Designing a minibinder against an Atopomonas polyketide cyclase

The target is a polyketide cyclase / dehydrase and lipid transport protein from Atopomonas, or possibly one domain of it.

Target sequence: MPCPEGFIRIHSQAEIACSPAELFHYVTTPARWKEWHHSSLRTGPGAEQPLGVGARFEEDIRAGAVNAHLHWHVDHVQPEQCWIARADGTLGIELTLRYDFTNAPNGVLFQRTLDYRSRHPLLHWLHRLVLRHKVEKESAQALRELQKQIAQGMHR

Starting binder: HLSDEEFNAIKELIVDRVLKTIKKIESGDGGDAEELIKKAKRDMAPDVKAAQDYIKEDKAAAAAQ

Structure prediction before any mutation:
């Protein structure tokens, strides 16, 4: 899937030592995102189980030193293979989040692709020059925390 | 060479200035949006450069690991 014109793409991946079904269930439950992705502060009601196509939920984030409030909808689901959600938020923020799940020798290759922009030109300019670095580091740290939690058996 | 603490402080300063400028534009205070953006970019240029230099060094250190 190509990055939309004018968007910033952040891609992270890690091999996670669990079944595709276990991982899919865990990471598609947005109320649990704060357990492994610390930019996610909280979600609104209705996000306490795996979400399918057409589901909507709200989220508060702090990413790249910026606080935002997001309205999400789940756009595409291929069970245990792909999950895509889109959001619009405060500060003119637009996001597409894609999860891909591929079999790997010791579990699942989990890929997380975030395409984002701000419609406020000054903020988007700051992201291109500075803040994307923080978002990249936070995304990579999230996948390391996910590996850690799965290894400790806390995903259940 | 900025420390991690100095980099975080500069980042917060830049973000605060951007958000204040956005609020001015949205409220109509302070005049023309294009001129407010130009001024903000000029005023932040040294801090943005320092932040970018830190990022270059951070990426170089990570690649050396």
């Amino acid at each position: 899937m190509p990055c939309p014109e004018g968007f910033i793409r952040i891609h992270s991946q890690a091999e996670i030592a669990c079944s595709p079904a276990e991982l899919f269930h865990y990471v598609t439950t947005p109320a649990r995102w704060k357990e492994w992705h610390h930019s996610s502060l909280r979600t609104g009601p209705g996000a306490e189980q795996p979400l399918g196509v057409g589901a909507r939920f709200e989220e508060d984030i702090r990413a790249g030193a910026v606080n935002a409030h997001l309205h999400w909808h789940v756009d595409h689901v291929q069970p245990e293979q792909c999950w895509i959600a889109r959001a619009d938020g405060t500060l003119g923020i637009e996001l597409t989040l894609r999860y891909d799940f591929t079999n790997a020798p010791n579990g699942v290759l989990f890929q997380r692709t975030l395409d984002y922009r701000s419609r406020h030109p000054l903020l988007h300019w700051l992201h291109r020059l500075v803040l994307r670095h923080k978002v990249e580091k936070e995304s990579a740290q999230a996948l390391r925390e996910l590996q850690k939690q799965i290894a400790q058996g806390m995903h259940r | 060479h900025l420390s991690d603490e100095e980099f975080n402080a500069i980042k917060e300063l830049i973000v605060d200035r951007v958000l204040k400028t956005i609020k001015k534009i949205e409220s109509g205070d302070g005049g023309d949006a294009e001129e407010l953006i130009k001024k903000a970019k000029r005023d932040m240029a040294p801090d943005v450069k320092a932040a970018q230099d830190y990022i270059k060094e951070d990426k170089a250190a990570a690649a050396a690991q």

All structures and binding effects described here are computed predictions, not laboratory measurements.

Problem. Is the interaction with the target likely to be reinforced by the binder swaps I14F + I55S?

Solution. No, it is predicted to be badly undermined. The reference, meaning the best design so far, remains the starting binder. In the binder's first helix, F14 keeps contact with target L126 and adds V130. In the second, S55 still meets target H133 but loses V130. A bulky ring or a small polar group may suit this greasy surface poorly, but their effects cannot be separated.

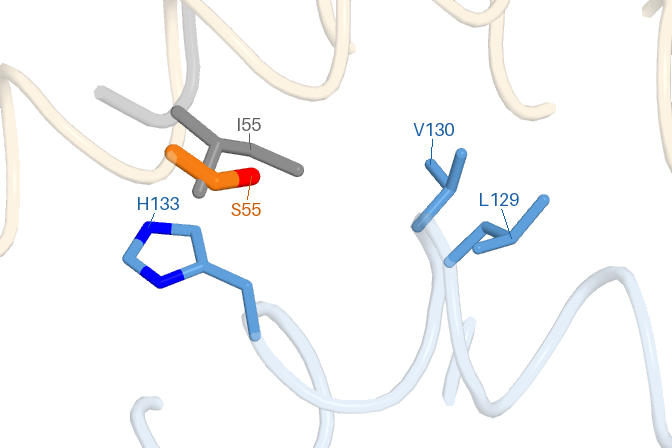
I55S beside target L129, V130 and H133, with the old side chain gray, the new one orange and target residues blue, as in all close-ups. Each close-up shows one of several predicted models, with close polar atoms joined by dashes; only those that persist from model to model count as bonds in the text.

Problem. Suppose K11A + V18T were introduced. What would happen to predicted binding?

Solution. It would likely improve, and this variant becomes the reference. In the first helix, K11 sits near target K134, positive against positive. A11 rests against that lysine instead, and binder F7 and N8 engage it too. T18 keeps valine's contacts with target L122 and L123 but releases L126. Relieved repulsion is a plausible cause, though neither swap is tested alone.

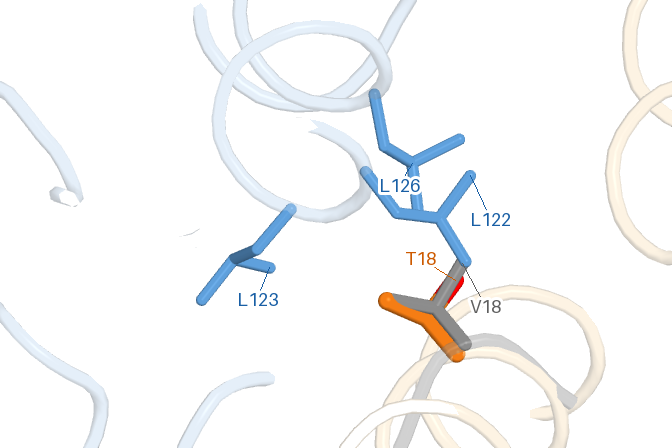
V18T beside target L122, L123 and L126.

Problem. Is the E12D + T18I variant worth synthesizing, judging by its predicted affinity?

Solution. No, it is predicted to bind worse. D12, in the first helix, preserves the salt bridge to target R62. I18 regains target L126, but binder I14 loses target V130, and binder I37 and M44 lose target L122. The larger side chain may displace its neighbours.

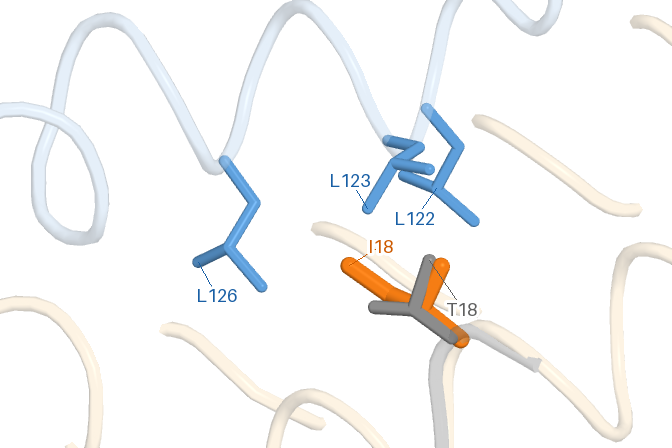
T18I beside target L122, L123 and L126.

Problem. Is predicted binding gained or reduced with V15A + E35D?

Solution. Neither; it is about unchanged, so the reference stays. Binder V15 lies against target A65, V66 and L131, while alanine reaches only A65. Position 35, in the second helix, has no lasting target contact either way. Valine's extra reach appears dispensable.

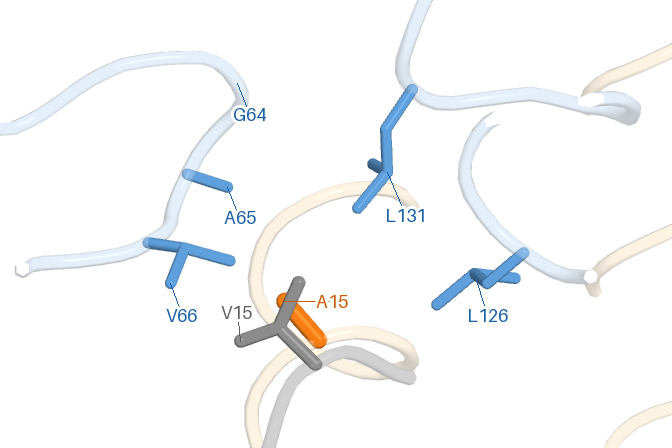
V15A beside target A65, V66 and L131.

Problem. Is L19F + Q52Y likely to reinforce the interaction?

Solution. No, it is expected to be much weakened. F19, in the first helix, meets target loop residue L91 just as leucine does. In the second helix, Q52 only grazes target L129 and V130, whereas tyrosine settles against L129. These contacts do not explain the drop.

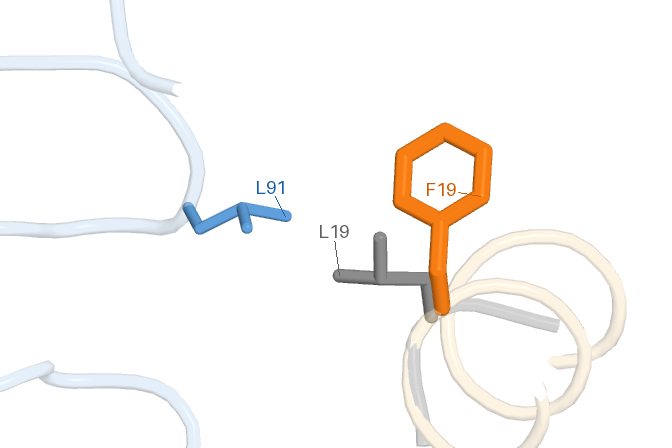
L19F beside target L91.

Problem. Suppose the binder carried E12D + K41W + V48M. How would modelled binding respond?

Solution. It would probably weaken sharply. D12 still pairs with target R62. In the second helix, W41 adds target L129 to lysine's contacts with L122 and W125, while M48 trades target W125 for L126 and V130, keeping L129. Binder I37 and A40 lose target L122, suggesting that the added bulk unseats this helix.

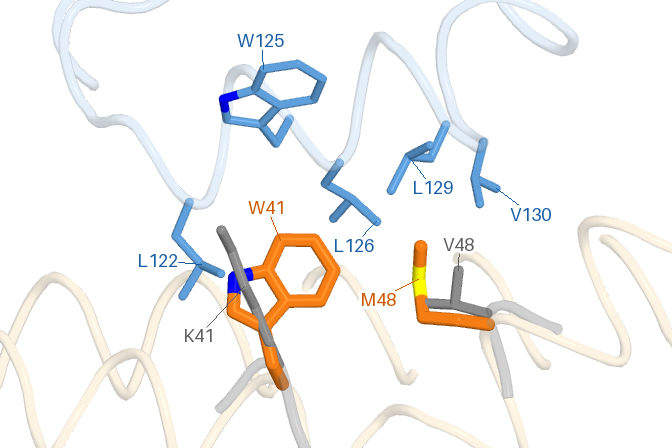
V48M and K41W beside target L122, W125, L126, L129 and V130.

Problem. Is V15I + I37L worth making if the goal is higher predicted affinity?

Solution. No, it is expected to bind far worse. I15 keeps target A65, V66 and L131, and L37, in the second helix, keeps target L122. However, binder A40 loses L122, and binder E26 no longer lies against target H120. Even conservative changes of shape may disturb a close fit.

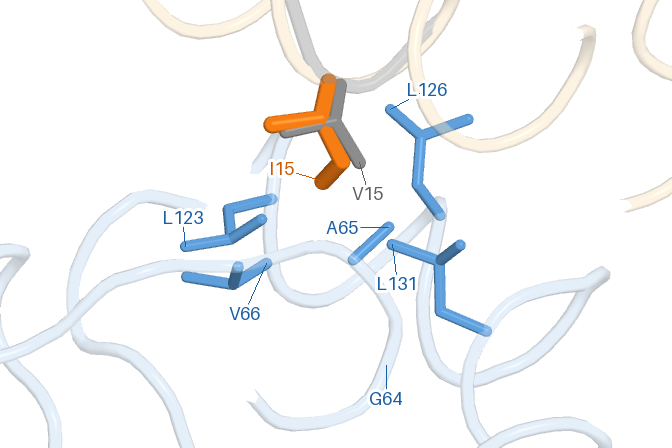
V15I beside target A65, V66 and L131.

Problem. Does I14E + I55V bring a predicted gain or reduction in binding?

Solution. Neither, and the reference stands. Both positions lose target V130, while E14 keeps target L126 and V55 keeps target H133. Binder M44 shifts from target L122 to W125 and L126. Position 14 appears to tolerate charge, and contact between position 55 and V130 seems optional.

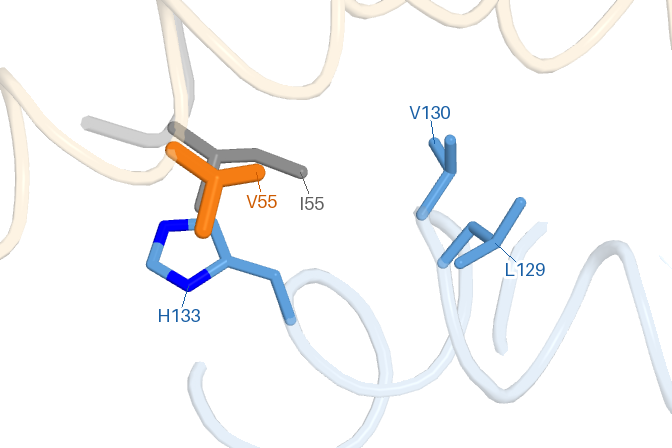
I55V beside target L129, V130 and H133.

Problem. Is the interaction likely to be reinforced by E12D + V48T?

Solution. No, it is predicted to be left as is, and the reference is kept. D12 maintains the bridge to target R62. Threonine, valine's size but more polar, only brushes target W125 and L129, where valine sits snugly. Close hydrophobic contact at position 48 seems unnecessary.

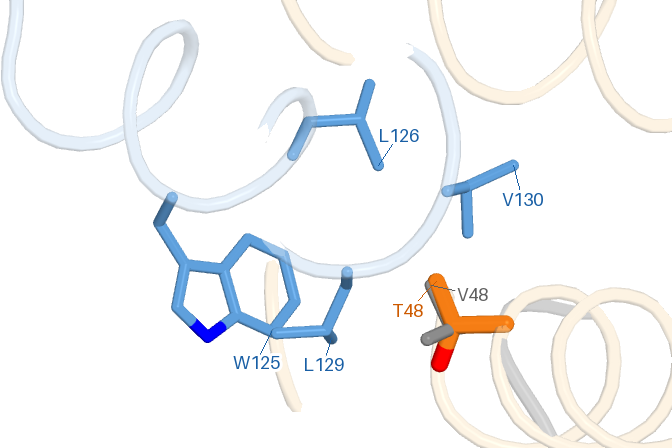
V48T beside target W125, L126, L129 and V130.

Problem. Suppose L19V + E26W + I55N were introduced. What would computed binding do?

Solution. It would probably weaken greatly. V19 retains target L91. In the first helix, W26 lies against target H120 but forfeits glutamate's hydrogen bond to it. N55 keeps target H133 and replaces nonpolar contact with V130 by a hydrogen bond to its backbone. Binder F7 loses both those target residues. The new bond apparently cannot offset the losses.

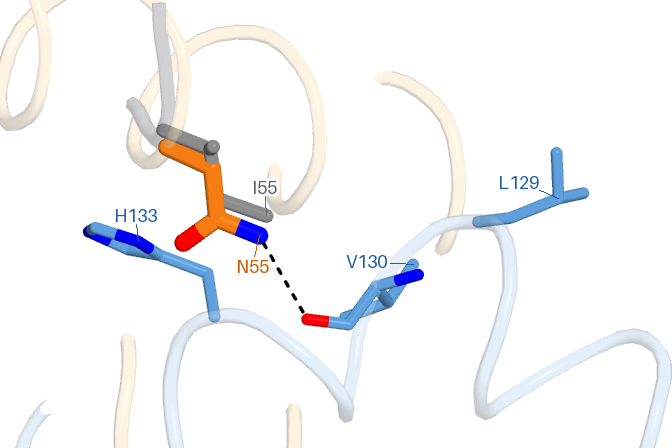
I55N beside target L129, V130 and H133.

Problem. Is Q52N + D58N worth synthesizing, given its modelled affinity?

Solution. No, it is predicted to bind much worse. N52, like glutamine, merely skims target L129 and V130. In the second helix, D58 hydrogen bonds to target H133 and forms a salt bridge with K137, while neutral N58 holds neither. The missing charge is the likelier cause.

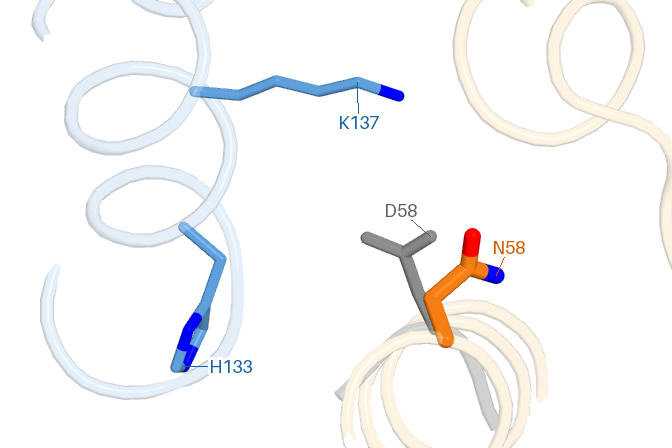
D58N beside target H133 and K137.

Problem. Is binding expected to be gained or reduced with N8D + R17K?

Solution. Neither, so the reference holds. In the first helix, D8 turns a hydrogen bond with target K134 into a salt bridge, while position 17 stays clear of the target. An ion pair here may be worth no more than the bond it replaces.

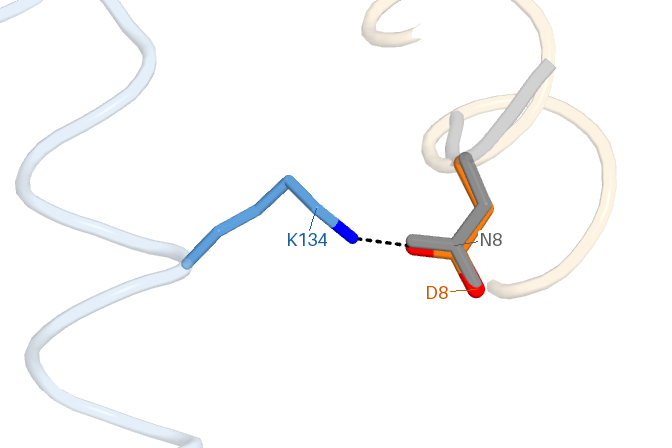
N8D beside target K134.

Problem. Is I22H + M44Y + I55F likely to strengthen the interaction?

Solution. No, it is predicted to be severely undermined. H22, in the first helix, keeps target H120, and Y44, in the second, keeps target L122. F55 keeps target H133 but loses V130. Binder F7, A11 and I14 also lose contacts, so the rigid rings may push the first helix out of place.

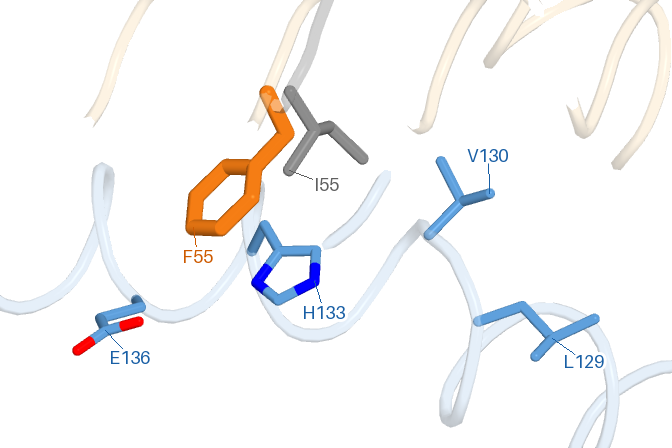
I55F beside target L129, V130, H133 and E136.

Problem. Suppose the binder received N8V + E26L. What would happen to predicted binding?

Solution. It would probably fall steeply. N8 hydrogen bonds to target K134 and E26 to target H120. Their nonpolar replacements cannot, and hardly reach those partners. Binder A11 also loses K134. Polar groups probably matter here, though the blame cannot be divided.

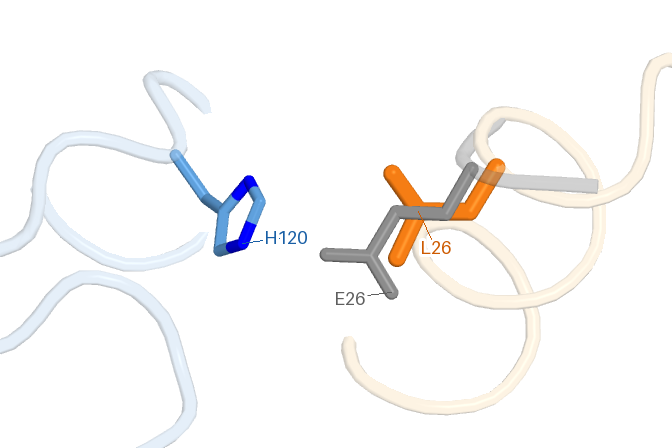
E26L beside target H120.

Problem. Is I14L + E57Q + A62E worth synthesizing if the aim is higher predicted affinity?

Solution. Yes, it is likely worth it, with better predicted binding, and it becomes the reference. L14 keeps target L126 and releases V130. Position 57 stays away from the target. Near the second helix's end, E62 forms a salt bridge with target K137, which alanine does not reach. That pairing may explain the gain, but no variant isolates it.

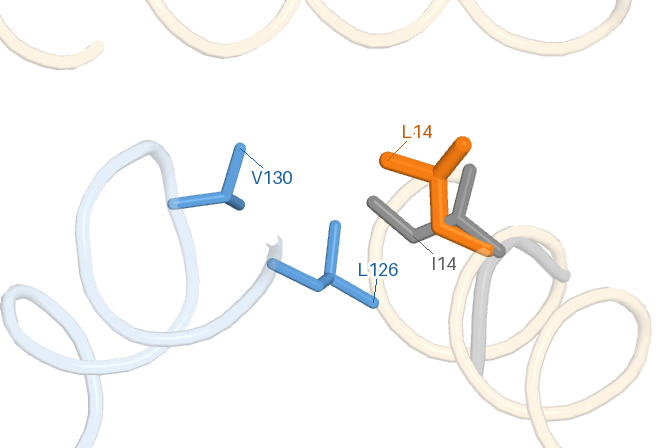
I14L beside target L126 and V130.

Problem. Is modelled binding gained or reduced with I37V + Q52M?

Solution. Neither, and the new reference stays. The smaller V37 still reaches target L122, and M52 rests on target L129, which glutamine only grazes. Extra nonpolar contact there brings no evident benefit.

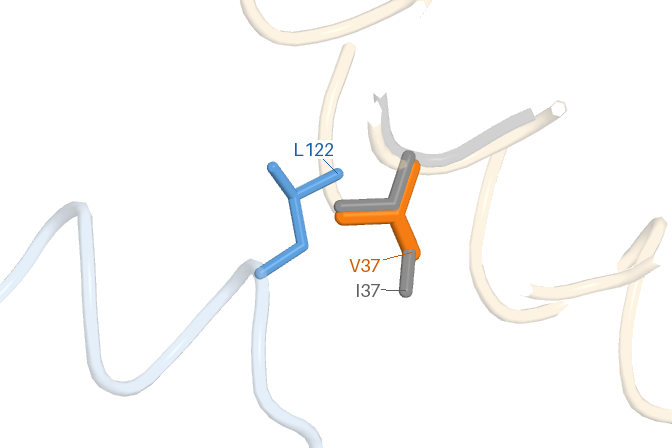
I37V beside target L122.

Problem. Is the interaction likely to be reinforced by L19E + I22V + K41L?

Solution. No, it is expected to be undermined. E19 still meets target L91, V22 target H120, and L41 target L122 and W125. However, binder I37 and A40 lose L122. That loosening, or a charge beside greasy L91, could be responsible.

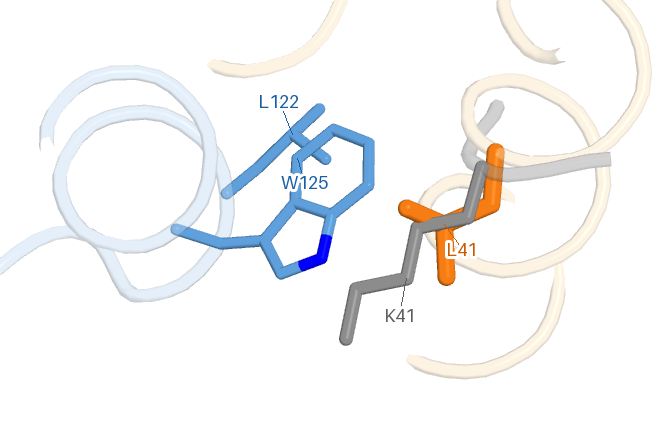
K41L beside target L122 and W125.

Problem. Suppose K41D + V48I + E62Q were introduced. How would predicted binding change?

Solution. It would probably weaken. D41 and I48 both keep target W125, but lose L122 and L129, respectively. Binder I37 and A40 again lose L122, and neutral Q62 gives up the bridge to target K137. Both poorer packing and the lost charge pair may contribute.

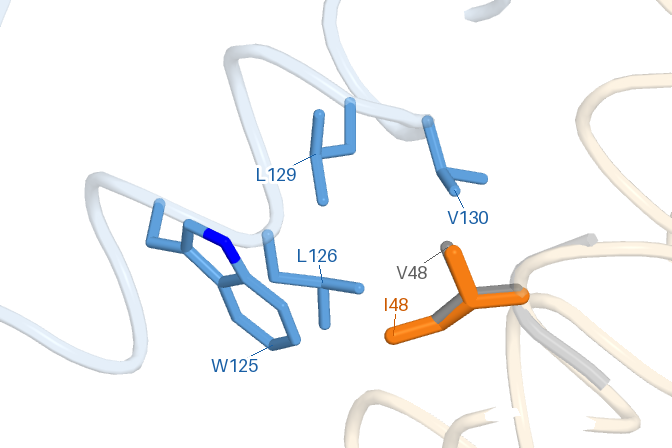
V48I beside target W125, L126, L129 and V130.

Problem. Is V15L + A40I + A51I worth synthesizing, judging by its computed affinity?

Solution. No, it is predicted to bind worse. L15 keeps target A65 and V66 but exchanges L131 for L126. In the second helix, I40 has only glancing contact with target L122 despite outsizing alanine, while I51 keeps target V130. Binder F7, A11 and M44 lose contacts, suggesting crowding.

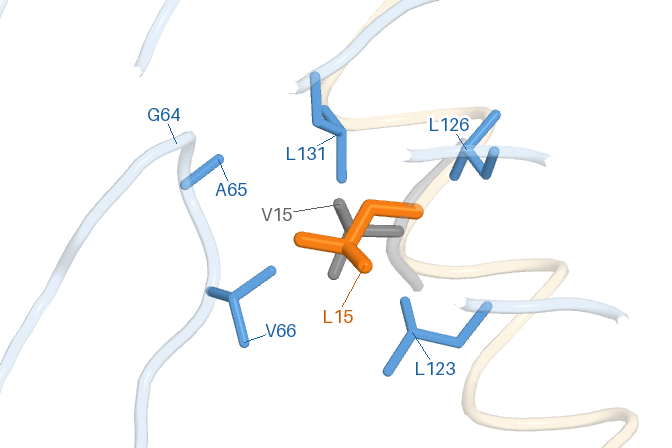
V15L beside target A65, V66, L126 and L131.

The best design carries K11A + I14L + V18T + E57Q + A62E. It is predicted to bind far better than the starting binder, with a confidently modelled interface.

Final binder: HLSDEEFNAIAELLVDRTLKTIKKIESGDGGDAEELIKKAKRDMAPDVKAAQDYIKQDKAAEAAQ

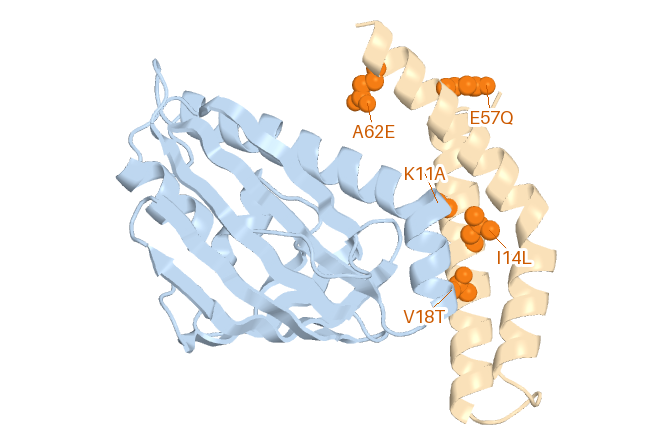
The final complex, with the target pale blue, the binder pale orange and the side chains that differ from the start as orange spheres.

The predictions favor modest side chains against the target's hydrophobic helical surface. Binder T18, T21, I37, A40, K41 and M44 surround target L122, with K41 and V48 covering W125. Binder L14 meets target L126, and F7, A51 and I55 meet V130. Binder V15, L19 and I22 reach the target's A65, L91 and H120, respectively. Valine or alanine suits position 15, and isoleucine or valine suits 37 and 55.

Around that surface, the predictions favor polar partners: an acid at binder position 12 for target R62, asparagine or aspartate at 8 for K134, glutamate at 26 for H120, and the acids D58 and E62 for K137, with D58 also bonding to H133. Position 11 appears better small and uncharged.

They disfavor positive charge beside target K134, removal of those polar partners, and swaps that pull binder positions 37 and 40 off target L122. Enlarging 15 or 18 also fares poorly, as does every variant that adds an aromatic ring. Because swaps come in groups, these preferences for single positions remain inferences.